# A nanobody against a DeoR-type helix-turn-helix protein

A leucine on one of the target's helices lies where two loops of a nanobody meet, with lysine and aspartate side chains nearby. The target is an HTH deoR-type domain-containing protein, and the sequence used here may be just one domain of it.

Target sequence: MVLLRKDIYTEDYLRKLGLNERQIKAVLYVKEKGSITNKEYQNLFSVSRQTATRDLSDLVKLGIFKRVEKGRYKLKTHHESNMSQP

Starting nanobody: QVQLVESGGGLVQAGGSLRLSCAASGIISSIKAMGWYRQAPGKERELVAGILLINDNTYYADSVKGRFTISRDNAKNTVYLQMNSLKPEDTAVYYCAAYSVSYPRETYWGQGTQVTVSS

The two are predicted to dock like this:
Amino acid sequence: MVLLRKDIYTEDYLRKLGLNERQIKAVLYVKEKGSITNKEYQNLFSVSRQTATRDLSDLVKLGIFKRVEKGRYKLKTHHESNMSQP
Amino acid sequence: QVQLVESGGGLVQAGGSLRLSCAASGIISSIKAMGWYRQAPGKERELVAGILLINDNTYYADSVKGRFTISRDNAKNTVYLQMNSLKPEDTAVYYCAAYSVSYPRETYWGQGTQVTVSS
């Protein structure tokens, strides 16, 4: 069985970028579920809104997430122009 | 501990091109990404383009794809933003940024350089 989509976001890759364990798990969550909200992040990891905001902002700054609406995030692919995505 | 110096901004007619430069100095070993943000008056500062230092992977805002290209010169600790096919809506102050994340979480900003696109 081979899962090809978004495999570049392995745990080892994410740790090399300096992400913490919550952020790594959040990326894996979004790979499976499609998106994450700030509120979902808070509940999953038992953190404040401020902590969730800082963690999610890091992921946007590194080009791993994109903000798709207020408080909701999806994976940002490596080359968005090469992937016509809904 | 990181200083970023931008250059290359200015006034240009629509359809024209500019190349922005950002030279980084100081203690840069913890920096994981560099990039460009822009802010027009009354608007939020938005990510324009970024580059990951681990592998030079690049990423862009949808509004600039195909027109802007980020690159870097590793030997000079400099990142560039080549801006082609400029439009009036690209008018903004452009900021170079450099990031470390999670212990420490730091964002370093340049002073900004004005880009004005007129018809």

All structures here are modelled, and every effect on binding is a judgement drawn from those models, with nothing measured. Numbering runs straight along each chain and follows no antibody scheme.

At the start, the nanobody's CDR2 and CDR3 loops both rest on the target's Leu62, and CDR1 reaches the target's Leu17. Each variant carries one mutation and is compared with the baseline, the best design up to that point.

## CDR3 and CDR2 around the Asp58–Leu62 helix

The binder's Ser102, in CDR3, only grazes the target's Gly18, Asn20, Gln23 and Asp58. What does Ser102 to Gln do?

Result: The mutation is predicted to destabilize the complex. The model finds no reliable pose, so there are no new contacts to read. A longer side chain may be hard to fit beside the Gly18 loop.

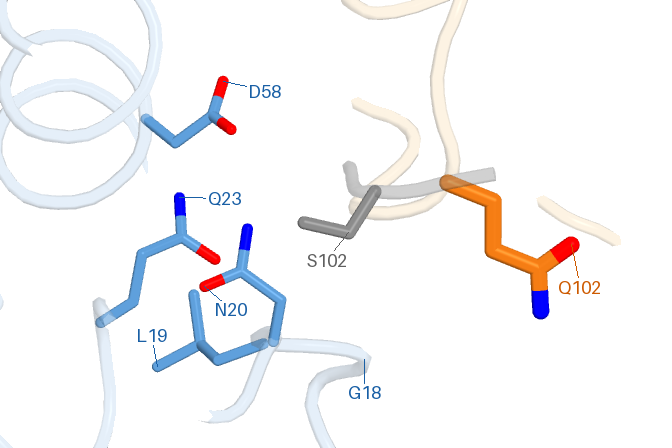
Ser102 to Gln, laid onto the baseline pose near target Gly18, Asn20, Gln23 and Asp58, with the old side chain gray, the new one orange and target residues blue. These views use one predicted model apiece and draw its polar contacts as dashes; the description keeps to bonds found in a majority of the models.

Also in CDR3, Arg105 forms salt bridges with the target's Asp55 and Asp58, while sitting close to the target's positively charged Arg54. How does Arg105 to Ile fare?

Result: A less stable complex is predicted, with no trustworthy pose. Isoleucine removes the repulsion from Arg54 but cannot pair with an aspartate, and the pairing probably matters more.

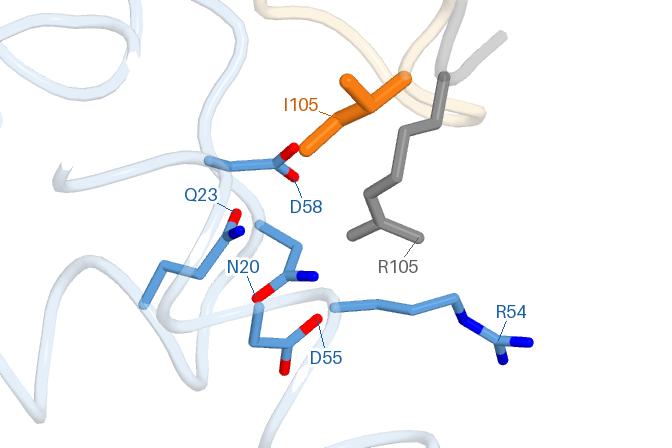
Arg105 to Ile, overlaid on the baseline pose, with target Arg54, Asp55 and Asp58.

In CDR2, Tyr59 lies against the target's Leu62 and Gly63 and hydrogen bonds to the backbone of its Lys61. What follows from Tyr59 to Gln?

Result: This variant is predicted to destabilize the complex, and its placement is uncertain. Glutamine can hydrogen bond, but it lacks the flat ring that presumably suits this surface.

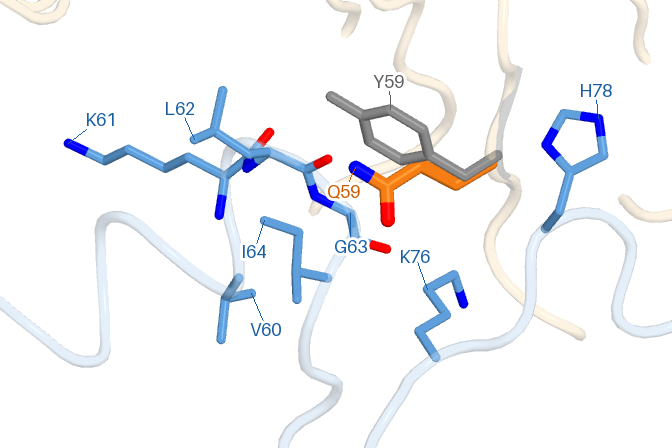
Tyr59 to Gln, overlaid on the baseline pose, with target Lys61, Leu62 and Gly63.

Back in CDR3, Ser102 has only its light touch on the target's Gly18 and nearby residues. What about Ser102 to Tyr?

Result: The prediction is destabilization, without a dependable pose. Like glutamine, tyrosine is much larger than serine, which suggests that space here is limited.

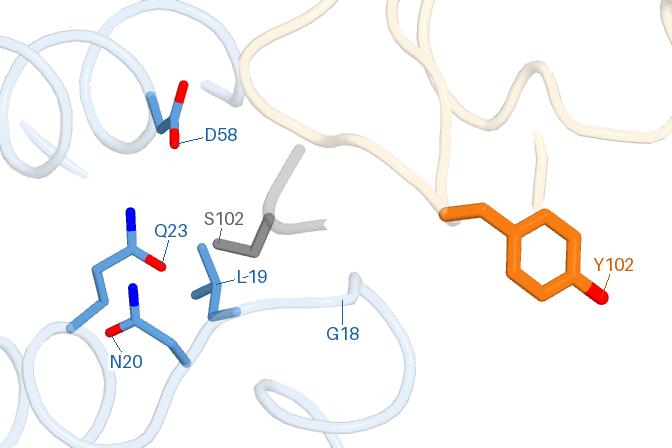
Ser102 to Tyr, overlaid on the baseline pose, with target Gly18, Asn20 and Gln23.

The binder's Tyr59 offers both a ring to the target's Leu62 and Gly63 and a hydrogen bond to the Lys61 backbone. How does Tyr59 to Asn compare?

Result: Asparagine is expected to destabilize the complex, and the model cannot settle on a pose. A short amide probably covers too little of the patch.

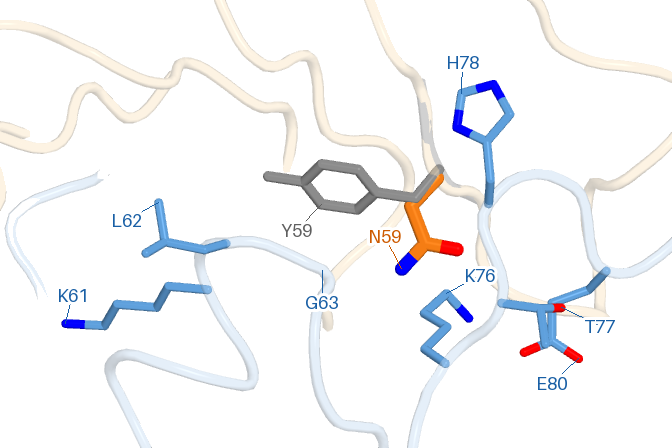
Tyr59 to Asn, overlaid on the baseline pose, with target Lys61, Leu62, Gly63 and Lys76.

Tyr59 to Asp puts a negative charge on that same contact with the target's Lys61, Leu62 and Gly63. What is the effect?

Result: The complex is predicted to lose stability, again with no reliable pose. A carboxylate is costly to strip of water and is likely a poor partner for leucine or a backbone carbonyl.

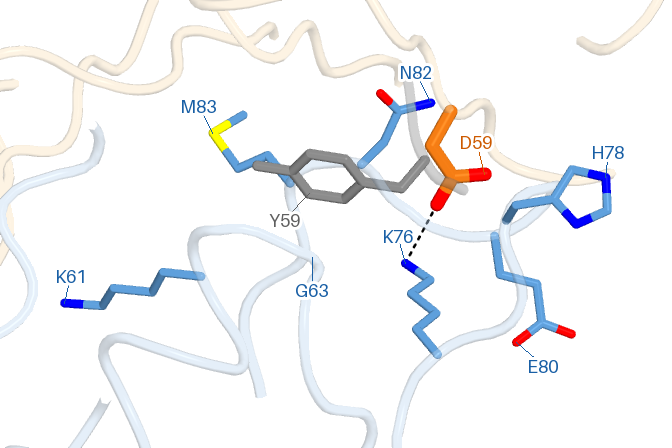
Tyr59 to Asp, with target Lys61, Gly63, Lys76 and His78.

The binder's Arg105 pairs with the target's Asp55 and Asp58, next to Arg54. What happens with Arg105 to Ser?

Result: Serine is predicted to destabilize the complex and leaves the pose in doubt. A polar and a nonpolar replacement have now both fallen short, pointing to arginine's charge and reach as the useful features.

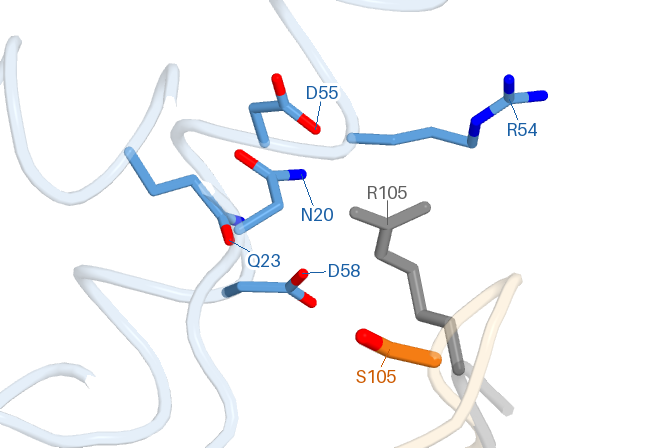
Arg105 to Ser, overlaid on the baseline pose, with target Arg54, Asp55 and Asp58.

## The surface around Leu17, Gly18 and Leu62

The binder's Leu52, in CDR2, nestles against the target's Leu17 and Leu62. What does Leu52 to His bring?

Result: It is predicted to stabilize the complex greatly, and His52 joins the baseline. The pose shifts. His52 keeps the contact with Leu17, leans on the target's Tyr13, and hydrogen bonds to both Tyr13 and the Leu62 backbone. The binder's Asn55 also gains a hydrogen bond and packing with Tyr13, and its Ile54 reaches Leu17. Histidine likely suits this spot because its ring can pack while its nitrogens satisfy polar groups that leucine cannot.

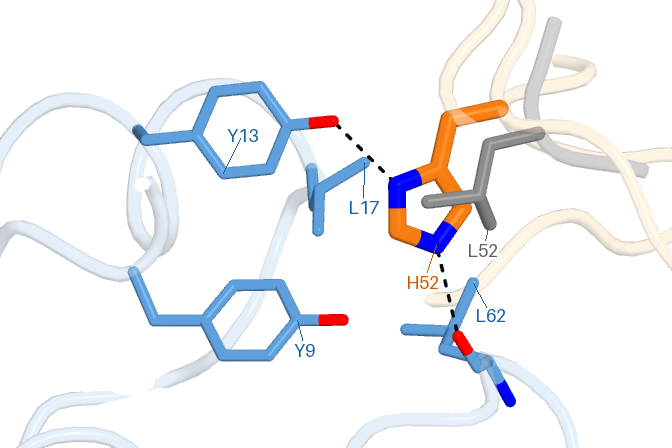
Leu52 to His, with target Tyr9, Tyr13, Leu17 and Leu62.

In this baseline, the binder's Ser102 just brushes the target's Gly18. How does Ser102 to Pro turn out?

Result: A large destabilization is predicted, and no credible pose emerges. Proline is compact, so bulk cannot be the whole story at this position. It restricts the backbone and removes an amide hydrogen, which may distort CDR3.

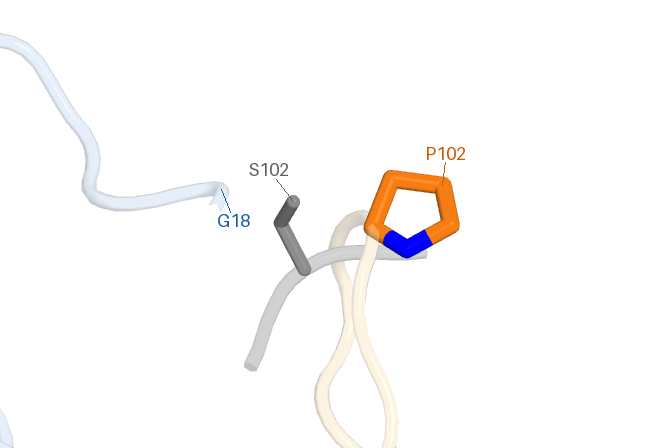
Ser102 to Pro, with target Gly18.

The binder's Tyr59 still sits on the target's Leu62 and Gly63 and bonds to the Lys61 backbone. What if only its hydroxyl goes, in Tyr59 to Phe?

Result: The model predicts a far more stable complex, so Phe59 is carried forward. The ring stays on Leu62 and Gly63 without the hydrogen bond. In CDR3, Ser102 gains a hydrogen bond to the target's Gln23 and Tyr103 meets its Asn20, while the binder's Ile54 and Val101 lose touch with Leu17 and Gly18, respectively. The ring appears to be what matters, and dropping the hydroxyl may let the nanobody seat better.

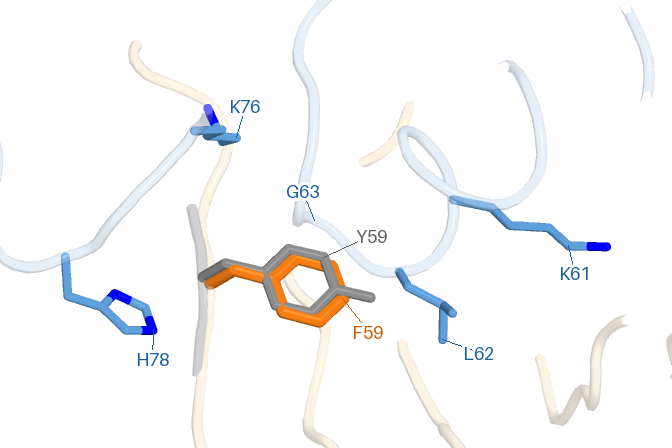
Tyr59 to Phe, with target Lys61, Leu62 and Gly63.

Ala33, in CDR1, makes only faint contact with the target's Leu62. What comes of Ala33 to Ser?

Result: This mutation is predicted to destabilize the complex severely. Ser33 is just as marginal a contact, but CDR3 changes. Its Val101 trades the target's Asp58 for Gly18 and Leu19, and hydrogen bonds vanish from Tyr99 to the Lys61 backbone and from Ser102 to Gln23. The local contact does not explain this, though an unpartnered hydroxyl might disturb the loops.

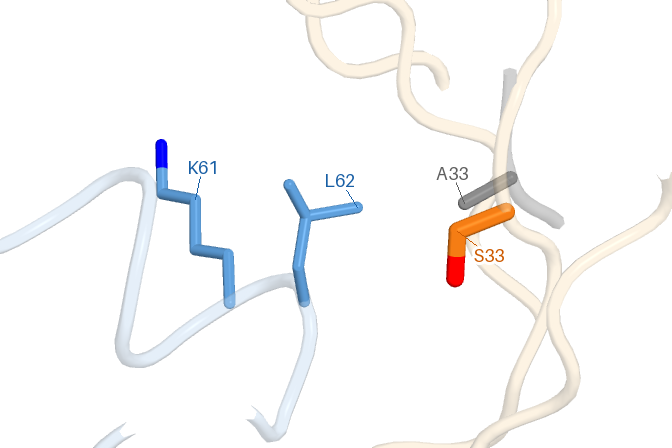
Ala33 to Ser, with target Lys61 and Leu62.

The binder's Phe59 covers the target's Leu62 and Gly63. How does a larger ring do, in Phe59 to Trp?

Result: Predicted stability drops sharply. Trp59 keeps both contacts and adds the target's Lys76, while the binder's Tyr103 leaves Asn20. The double ring may be too large to let the rest of the interface settle.

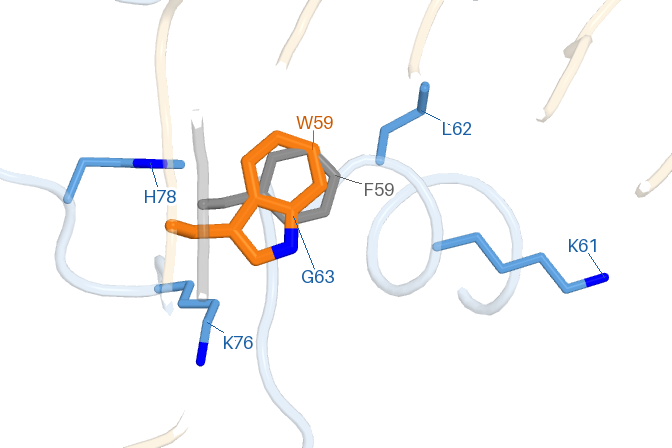
Phe59 to Trp, with target Leu62, Gly63 and Lys76.

## CDR2 and the edge near Tyr9 and Tyr13

The binder's Asn57, which began hydrogen bonded to the target's His78, now rests on its Ile8. What does Asn57 to His change?

Result: Histidine is predicted to stabilize the complex and becomes part of the baseline. It keeps the Ile8 contact and adds a hydrogen bond to the target's Tyr9. As at position 52, a ring that both packs and bonds seems well matched to a tyrosine next to an aliphatic side chain.

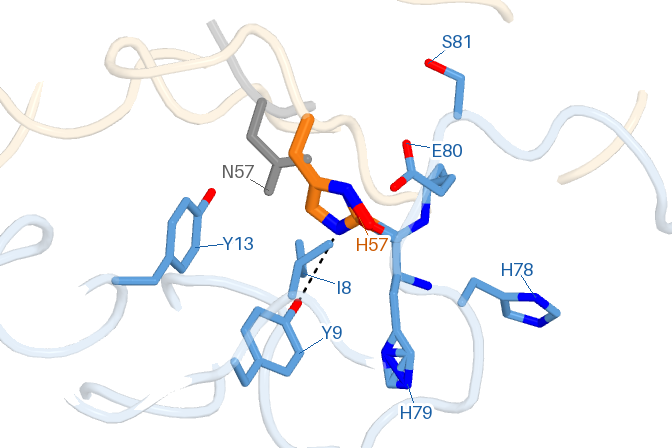
Asn57 to His, with target Ile8, Tyr9, Tyr13 and His78.

The binder's Asn55 touches the target's Tyr13 and hydrogen bonds to it. What about Asn55 to Ser?

Result: Predicted stability is essentially unchanged, and Asn55 stays. Serine makes the same kinds of contact with Tyr13. The binder's Ile54 regains Leu17 and its Lys65 meets the target's His79, but its framework Asp62 loses a salt bridge to the target's Lys76. Either small polar residue appears adequate.

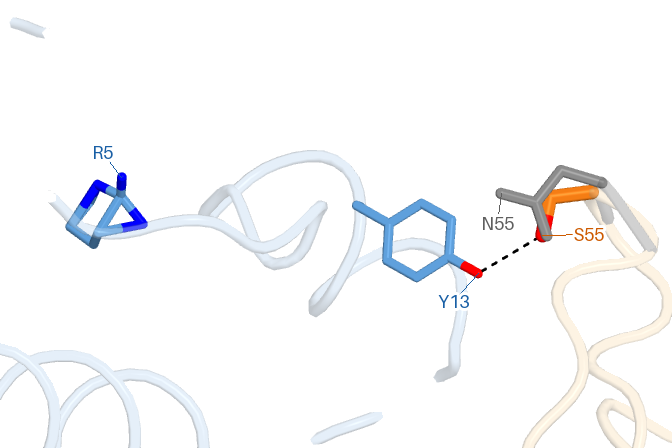
Asn55 to Ser, with target Arg5 and Tyr13.

## Along the helix from Gly63 to Arg54

With both histidines in place, the binder's Phe59 lies on the target's Leu62 and Gly63. What does the reversal Phe59 to Tyr do?

Result: Restoring the hydroxyl is predicted to destabilize the complex. Tyr59 recovers the hydrogen bond to the Lys61 backbone and packs against the target's Lys61 and His78 as well as Leu62 and Gly63. The extra contacts do not explain the loss, but perhaps the bond fails to repay the cost of taking the hydroxyl out of water.

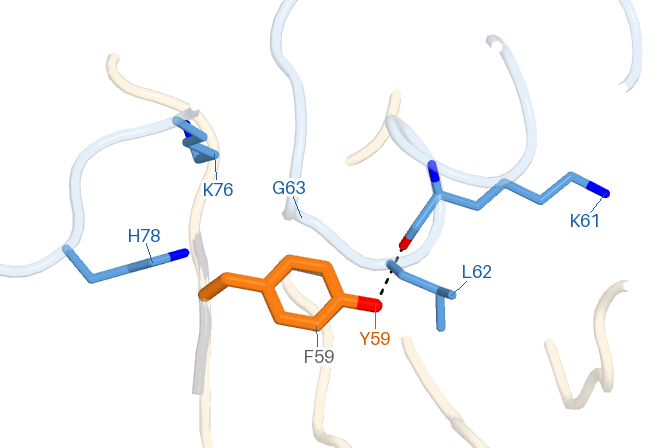
Phe59 to Tyr, with target Lys61, Leu62, Gly63 and His78.

Val101, in CDR3, presses against the target's Asp58 and Leu62. How does Val101 to Ser fare?

Result: The variant is predicted to destabilize the complex. The pose moves, and Ser101 only skims the target's Leu17 and Gly18. The binder loses the Asp62 salt bridge to Lys76, the Tyr99 bond to the Lys61 backbone and the Ser102 bond to Gln23. Valine's nonpolar branches probably hold CDR3 against the helix.

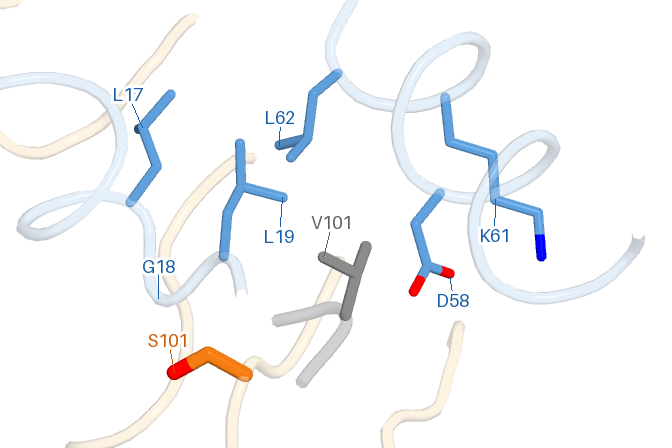
Val101 to Ser, with target Leu17, Gly18, Asp58 and Leu62.

The binder's Arg105 now forms a salt bridge with the target's Asp58 and lies against Arg54 despite their shared charge. What does Arg105 to Ser do on this baseline?

Result: Here the predicted destabilization is large. Ser105 hydrogen bonds to Asp58, but the salt bridge is gone. The binder's Val101 leaves Asp58 and touches Leu19, its Asp62 loses Lys76, and its Tyr99 loses the Lys61 backbone bond. A short neutral side chain seems unable to anchor the loop as arginine does.

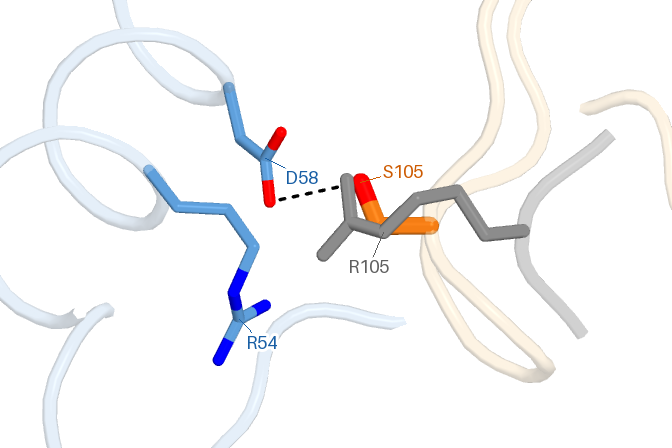
Arg105 to Ser, with target Arg54 and Asp58.

## The assembled interface

The best design carries Leu52 to His, Asn57 to His and Tyr59 to Phe, all in CDR2. It is predicted to form a much more stable complex than the starting nanobody, and its interface is modelled with confidence.

Final nanobody: QVQLVESGGGLVQAGGSLRLSCAASGIISSIKAMGWYRQAPGKERELVAGIHLINDHTFYADSVKGRFTISRDNAKNTVYLQMNSLKPEDTAVYYCAAYSVSYPRETYWGQGTQVTVSS

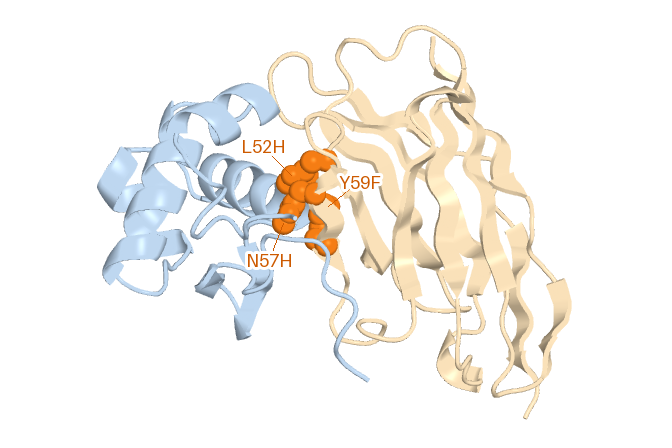
The whole final complex, with the target pale blue, the binder pale orange and the side chains that differ from the start as orange spheres.

The predictions favor nonpolar cover for the target's Leu62, from phenylalanine at binder position 59 and valine at 101. Toward the target's Tyr9 and Tyr13 they favor side chains that both pack and hydrogen bond: histidine at 52 and 57, with asparagine or serine at 55. For the target's Asp58 they favor arginine at 105, even with Arg54 close by.

Around this core, the binder's Lys32 and Ile54 pack on the helix bearing Lys16 and Leu17, its Tyr99 and Thr107 hold Lys61, and its framework Tyr60 and Asp62 engage Lys76. None of these was mutated, so their importance is untested.

The predictions disfavor glutamine, asparagine, aspartate or tryptophan at 59, where even tyrosine trails phenylalanine, as well as serine at 101 and loss of the charge at 105. They also favor keeping Ala33 over serine, and Ser102 over larger or more rigid residues, although both barely reached the target when first mutated.